# Side-chain swaps in a minibinder against a Nitrosomonas CRM domain-containing protein

The target, a CRM domain-containing protein from Nitrosomonas: MLELDMALRRQLTASAHHLNPVVTIGKDGLAESIISELDRSLLKHELIKIKVLEGDRDQRTSLLEKICLSLNAAPIKQIGKILIIYRINPDKKNVETTALSISKSGFKPKRKPKPAQRMKKALPRK

The starting minibinder, 65 residues long: KRRMKMRMIRMLYRMKIMLADMYEFIRSKYGAHSRRGRMALRIHIIMNQRIRRMIYRLQREIEDQ

The two are predicted to dock like this:
């Protein structure tokens, strides 16, 4: 389960206000199809709303926890029948970097070209 | 085969739900703040992330073919 500081949580809560629910969970609860759709939505949007049709408040709270456990996401807020979750997508960062590289392909930044990066692009540890 | 990879992805998502059920059982039995509860949560997070990476790789293979 992802831990977030209070400033980030407040920012995410405010941003979530404008979102439409991406998934609705009914009587069947968490099926693999629901979890797969939520995972894709988190990869695309990082911050998503989920609408829950069934259950009382305690059951919806338990569902929120189970979703976040299943997806390694952070629970942001529960508002009535709405659950809000967040998970950072590192692949989204890479897409931004790749797009920047493409737009600058004709000219390279003026940096020291001989840093240790010439070491076959070894990972820091593994 | 593409269809076999899609079936494996569904199975992997089912496993993610099962891992959550296992942690909830341990949390219910020993408590979330117990040593066993905290350890179970760590193991759950690690295993779940490994499964997510496997799913992601399979999804990319399907899209690239």
């Amino acid at each position: 389960m992802l831990e977030l500081d209070m400033a980030l949580r407040r920012q995410l809560t405010a941003s979530a206000h404008h979102l439409n629910p991406v998934v609705t969970i009914g009587k069947d609860g968490l099926a693999e199809s629901i979890i797969s759709e939520l995972d894709r939505s988190l990869l695309k949007h990082e911050l998503i709303k989920i609408k829950v049709l069934e259950g009382d408040r305690d059951q919806r709270t338990s569902l929120l926890e189970k979703i976040c456990l299943s997806l390694n996401a952070a629970p942001i807020k529960q508002i009535g029948k709405i659950l809000i979750i967040y998970r950072i997508n590192p692949d989204k960062k890479n897409v931004e970097t790749t797009a920047l590289s493409i737009s600058k392909s004709g000219f390279k930044p003026k940096r020291k070209p001989k840093p240790a990066q010439r070491m076959k692009k070894a990972l820091p540890r593994k | 085969k593409r269809r076999m990879k899609m079936r494996m992805i569904r199975m992997l998502y089912r496993m993610k739900i099962m891992l959550a059920d296992m942690y909830e059982f341990i949390r219910s039995k020993y408590g979330a703040h117990s040593r066993r509860g905290r350890m179970a949560l760590r193991i759950h997070i690690i295993m779940n992330q490994r499964i997510r990476r496997m799913i992601y790789r399979l999804q990319r293979e399907i899209e690239d073919q």

All structures and outcomes described here were computed, and none was measured in an experiment.

The site on the target was mostly helical and fell into two stretches. One ran from L30 to L43, with hydrophobic I35 among the acidic E32 and D39. The other ran from E65 to N72 and included the oppositely charged E65 and K66, followed by L69, S70 and L71. Target R87 lay on a nearby loop.

The binder's first helix contacted both stretches, while its second helix contributed H44, N48 and R52. Each design made one swap in the template, meaning the best design up to that point, and was compared with it.

## N48M

For the N48M design, predicted binding was far weaker than the template's. On the binder's second helix, N48 had rested against target S70 and hydrogen-bonded to its backbone. Methionine lacks the amide that made this bond, which may explain the loss, although the design could not be placed reliably enough to read its contacts. N48 was kept.

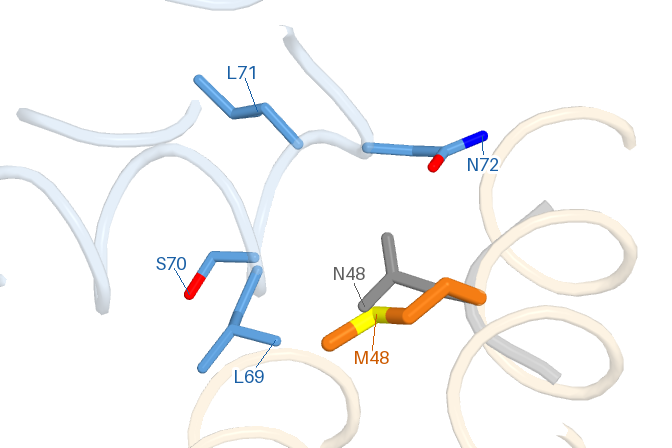
N48M overlaid on the template's pose, with the old side chain in gray, the new one in orange and target L69, S70, L71 and N72 in blue. Here and below, any dashes link polar atoms that lie close in one sampled model; a bond that most other predictions lack is treated as absent in the text.

## D21W

In the model, D21W appeared to leave the binder much worse at binding the target. D21, on the binder's first helix, had formed a salt bridge with target K66, and with tryptophan there no dependable binding arrangement emerged. Both the lost negative charge and the bulky ring could have contributed. The template stayed as it was.

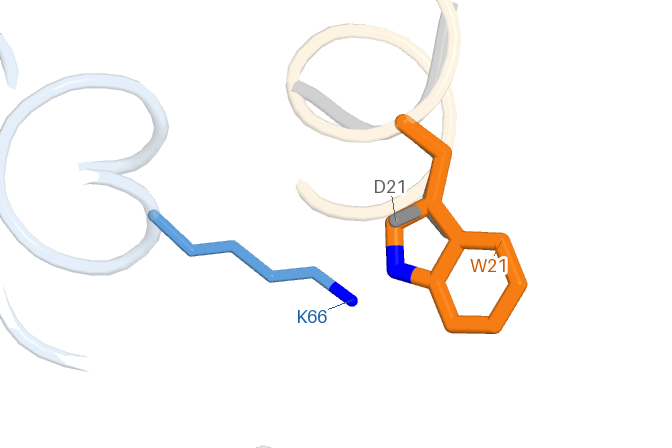
D21W superimposed on the template's pose, beside target K66.

## R27M

According to the structural model, R27M sharply decreased binding. Binder R27, farther along the first helix, had paired with target E65 in a salt bridge. Methionine is also long and flexible but carries no charge, and the design's position on the target became uncertain. This suggested that reach alone was not enough, and the swap was dropped.

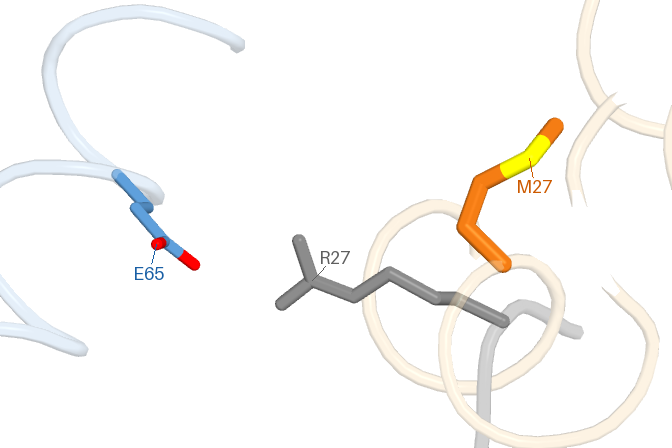
R27M shown with target E65.

## Y13K

Y13K seemed to hurt predicted binding badly. From the binder's first helix, Y13 had lain across target E32, I35, S36 and D39 and hydrogen-bonded to D39. Lysine might look suited to such acidic neighbors, yet it yielded no trustworthy complex. A flexible cation probably could not replace the broad surface of the ring, and Y13 remained.

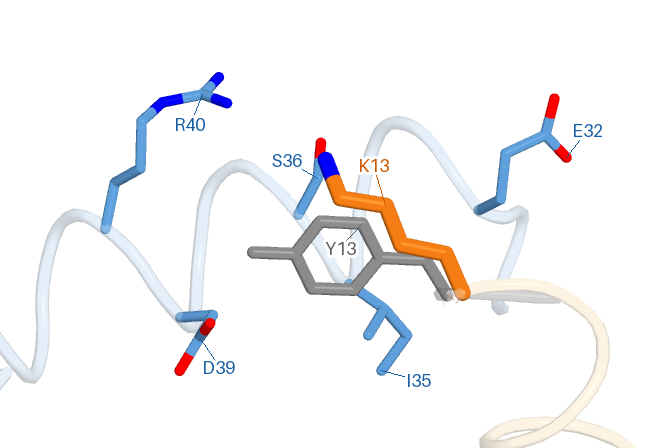
Y13K laid onto the template's pose, with target E32, I35, S36, D39 and R40.

## I17S

The I17S swap was computed to hurt binding severely. Binder I17, one turn from Y13, had made nonpolar contact with target A31 and I35. Small, polar serine would be expected to leave that patch poorly covered, though the modelled placement was too uncertain to confirm it. The template kept isoleucine.

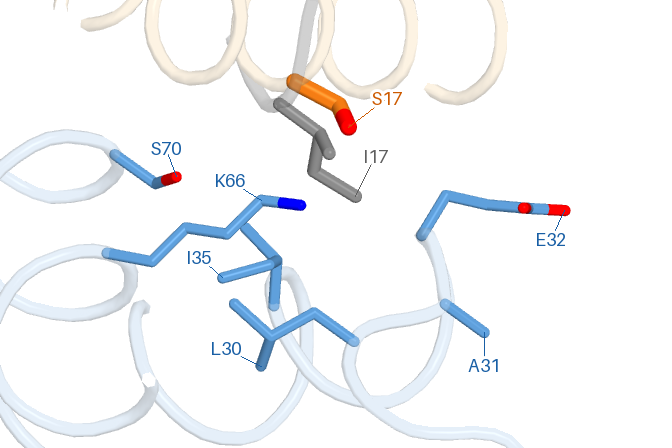
I17S overlaid on the template's pose, among target L30, A31, E32, I35, K66 and S70.

## Q49L

With Q49L, binding was expected to be much weaker than the template's. Q49, on the binder's second helix, had only grazed target N72, yet the leucine design had no well-defined place on the target. So slight a contact did not explain so large a loss. The swap was not carried forward.

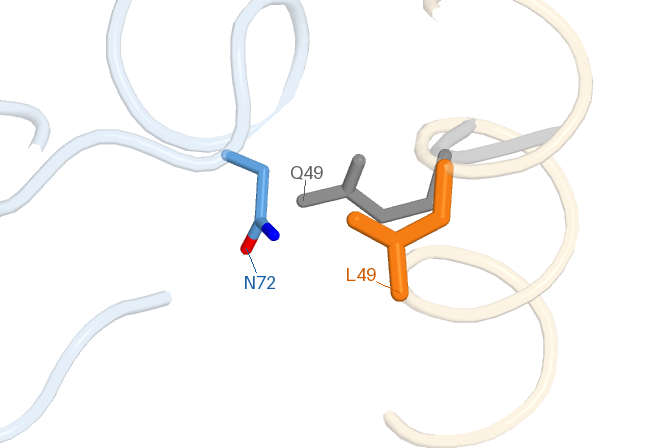
Q49L superimposed on the template's pose, near target N72.

## Y13L

In the model, Y13L left the binder far worse at engaging the target. Leucine kept binder position 13 hydrophobic, but it lacked both the flat ring that had spanned target E32 to D39 and the hydroxyl able to bond with D39. No reliable complex was predicted. Together with the lysine result, this suggested that neither positive charge nor hydrophobicity alone could stand in for tyrosine, which was retained.

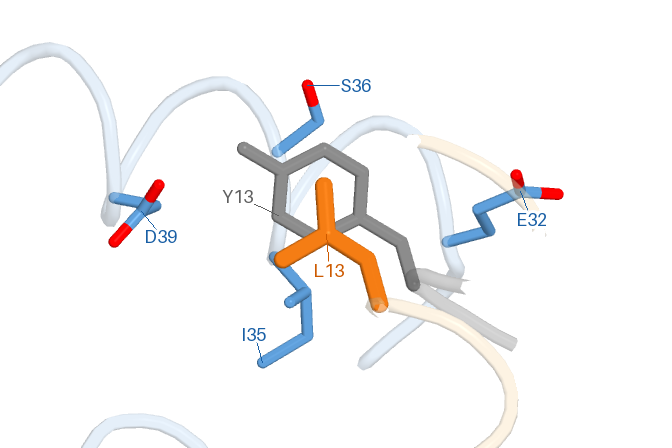
Y13L shown with target E32, I35, S36 and D39.

## Y23I

The structural model indicated that Y23I decreased binding. Y23, on the binder's first helix, had leaned against target L69, and isoleucine still did so. Since the partner was the same, the contacts gave no clear cause. The smaller, branched side chain may have covered L69 less well than the ring. The template was unchanged.

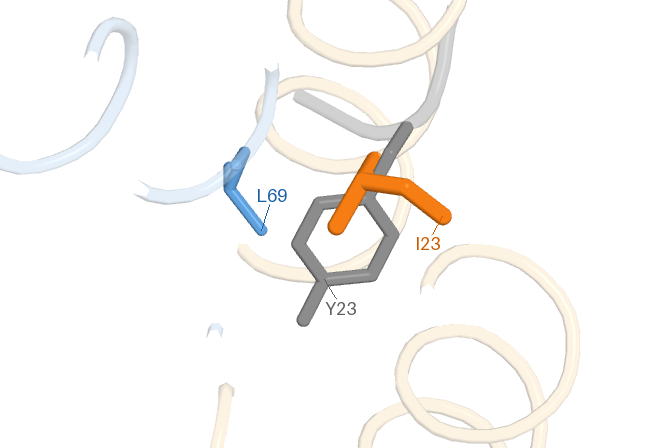
Y23I beside target L69.

## D21Q

D21Q seemed very damaging to modelled binding. Glutamine is polar but neutral, so it could not reproduce the salt bridge between binder D21 and target K66, and the design did not settle convincingly on the target. Because glutamine and tryptophan both fared badly, the missing charge was a likelier common cause than bulk. Aspartate stayed.

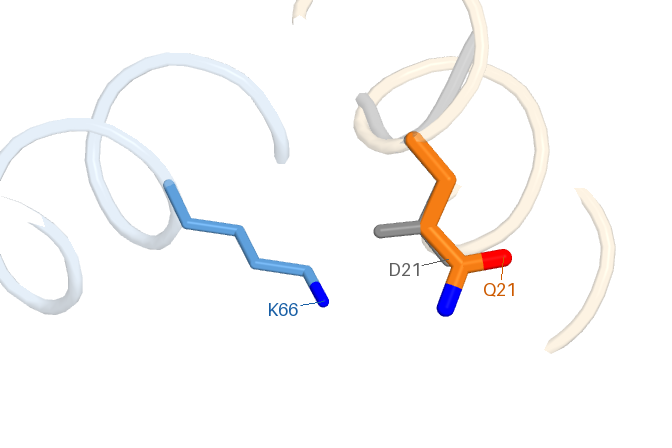
D21Q laid onto the template's pose, next to target K66.

## R27D

The R27D swap greatly hurt predicted binding. It replaced the binder's salt-bridge partner for target E65 with a short acid that E65 could repel, and the bound arrangement became doubtful. Neutral methionine had also been costly, so loss of the ion pair could account for both results without any repulsion. R27 was kept.

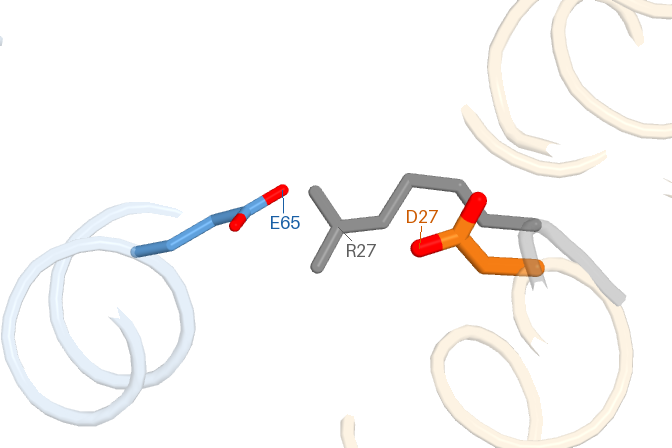
R27D shown with target E65.

## A20E

For the A20E design, computed binding fell far below the template's. A20, on the binder's first helix, had sat against target L69, whereas the glutamate design gave no placement firm enough to interpret. A contact made by alanine implies a close approach, probably with little room for a longer, charged group. This swap could not separate size from charge, and it was set aside.

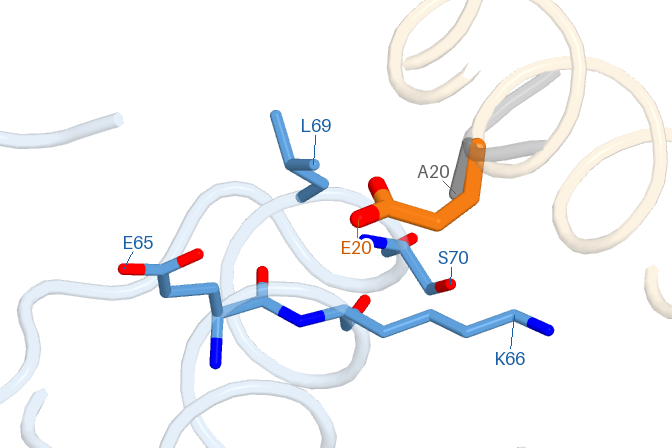
A20E overlaid on the template's pose, with target E65, K66, L69 and S70.

## H44L

In the model, H44L appeared to leave the binder about as good at binding as before. H44, on the binder's second helix, had touched target L69 and hydrogen-bonded to its backbone. Leucine kept the packing and lost the bond. Either that bond contributed little or nonpolar contact made up for it. With no clear gain, the template retained histidine.

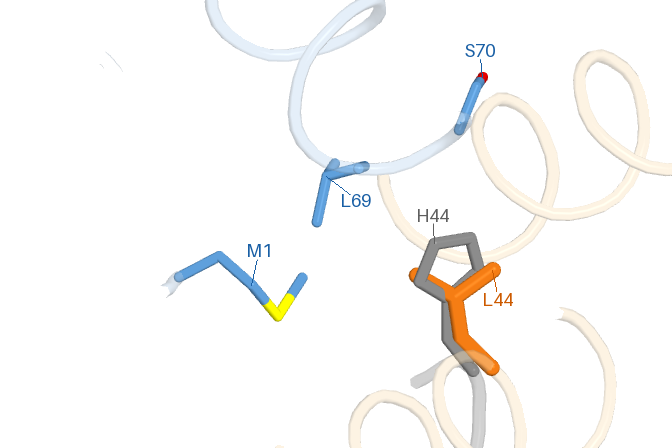
H44L shown with target M1, L69 and S70.

## Y13S

According to the structural model, Y13S decreased binding by a wide margin. Serine preserved a hydroxyl at binder position 13, but was probably too short to reach target D39 as tyrosine had, or to cover target I35 and S36. As with lysine and leucine, the binder could not be positioned with confidence. All three results pointed to a need for tyrosine's ring, perhaps together with its hydroxyl, and Y13 stayed.

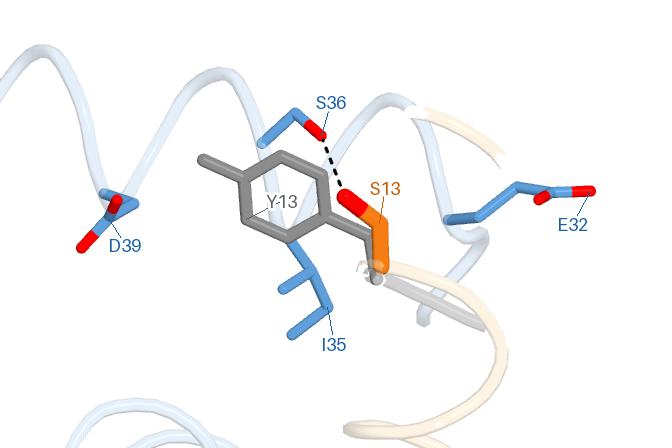
Y13S facing target E32, I35, S36 and D39.

## E24L

E24L seemed to help predicted binding greatly. E24, on the binder's first helix, had lain against target K66 and L69 with no salt bridge to the lysine, and leucine met the same residues. The likely gain was a better chemical match, since L69 and the hydrocarbon stem of K66 offer a nonpolar surface that leucine can cover without the cost of stripping water from a carboxylate. This design became the template.

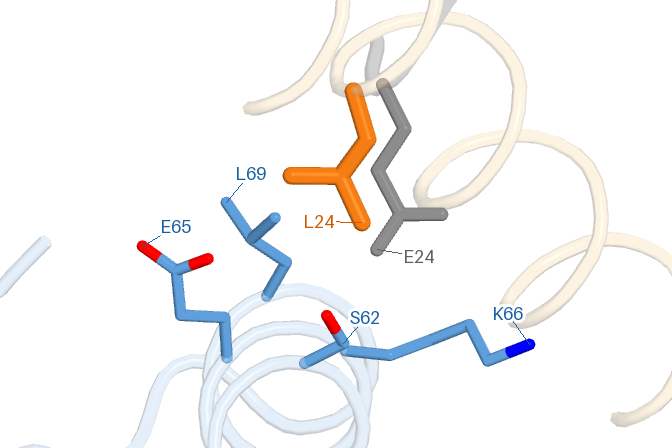
E24L shown with target S62, E65, K66 and L69.

## K1S

The K1S swap helped computed binding relative to the E24L template. Position 1 lay in a loop at the binder's N-terminus, where neither lysine nor serine made a lasting contact with the target. The interface therefore offered no explanation for the gain. The swap was carried forward alongside E24L.

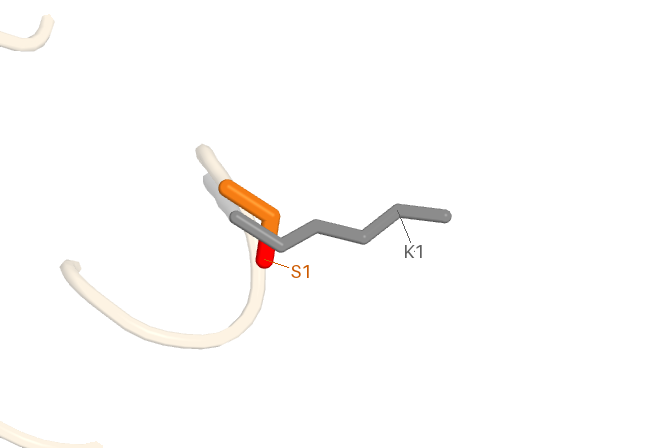
K1S, with no target residue near enough to be drawn.

## K16L

For the K16L design, binding was expected to be stronger than that of the K1S+E24L template. K16, on the binder's first helix, had hydrogen-bonded to the backbone of target S70. Leucine gave up that bond and only brushed S70, while binder R52 gained a contact with target L71. The benefit may thus have been indirect, through a small adjustment in how the second helix sat. The swap was kept.

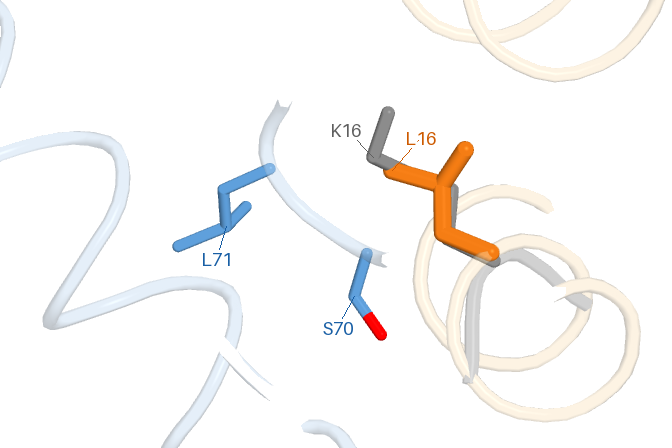
K16L beside target S70 and L71.

## K1S+K16L+E24L

The best design overall carried K1S+K16L+E24L, and its predicted binding was far better than the starting design's.

Its sequence: SRRMKMRMIRMLYRMLIMLADMYLFIRSKYGAHSRRGRMALRIHIIMNQRIRRMIYRLQREIEDQ

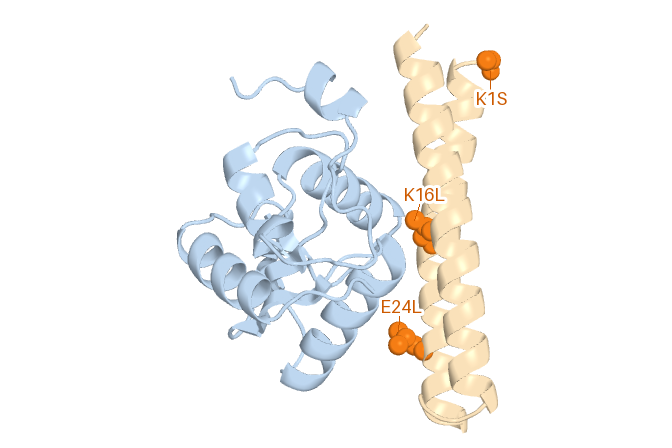
The whole final complex, with the target in pale blue, the binder in pale orange and the side chains changed by K1S+K16L+E24L as orange spheres.

This interface was modelled with confidence. Along the target's first stretch, binder R10 and R14 rested against E32, Y13 kept its hydrogen bond to D39, and I17 covered L30, A31 and I35. Binder A20, Y23, L24 and H44 surrounded target L69, and the salt bridges from binder D21 and R27 persisted.

On the second helix, binder N48 hydrogen-bonded to the backbone of target L69 and S70. Binder Y56 hydrogen-bonded to target D39 and R87 and touched L43. Binder R52 lay against target L71 and N72, no longer forming its initial salt bridge with target D39 and still close to the like charge of target R87.

## What the predictions favor against this target

On the target's L30 to L43 stretch, the predictions favored tyrosine at binder position 13, which combined broad packing with a hydrogen bond to target D39, and a substantial hydrophobic side chain at 17 against target A31 and I35.

Around target L69 they favored a largely nonpolar surround, with small alanine at binder position 20, an aromatic ring at 23 and leucine at 24, the source of the largest gain. Charge was favored where it formed an ion pair, with an acid at binder position 21 for target K66 and arginine at 27 for target E65. At binder positions 16 and 24, where the charged residues had formed no salt bridge, leucine did better.

Hydrogen bonds to the target's backbone appeared unequal in value. Binder N48 was strongly preferred to methionine, whereas the bonds from K16 and H44 could be given up. Serine at binder position 1 and glutamine at 49 were favored for reasons the contacts did not reveal, and binder R10, R14, R52 and Y56 were never varied.

The predictions argued against replacing the binder's rings at 13 and 23, making 17 small and polar, putting a larger charged residue at 20, removing the amides at 48 and 49, or breaking the salt bridges to target E65 and K66.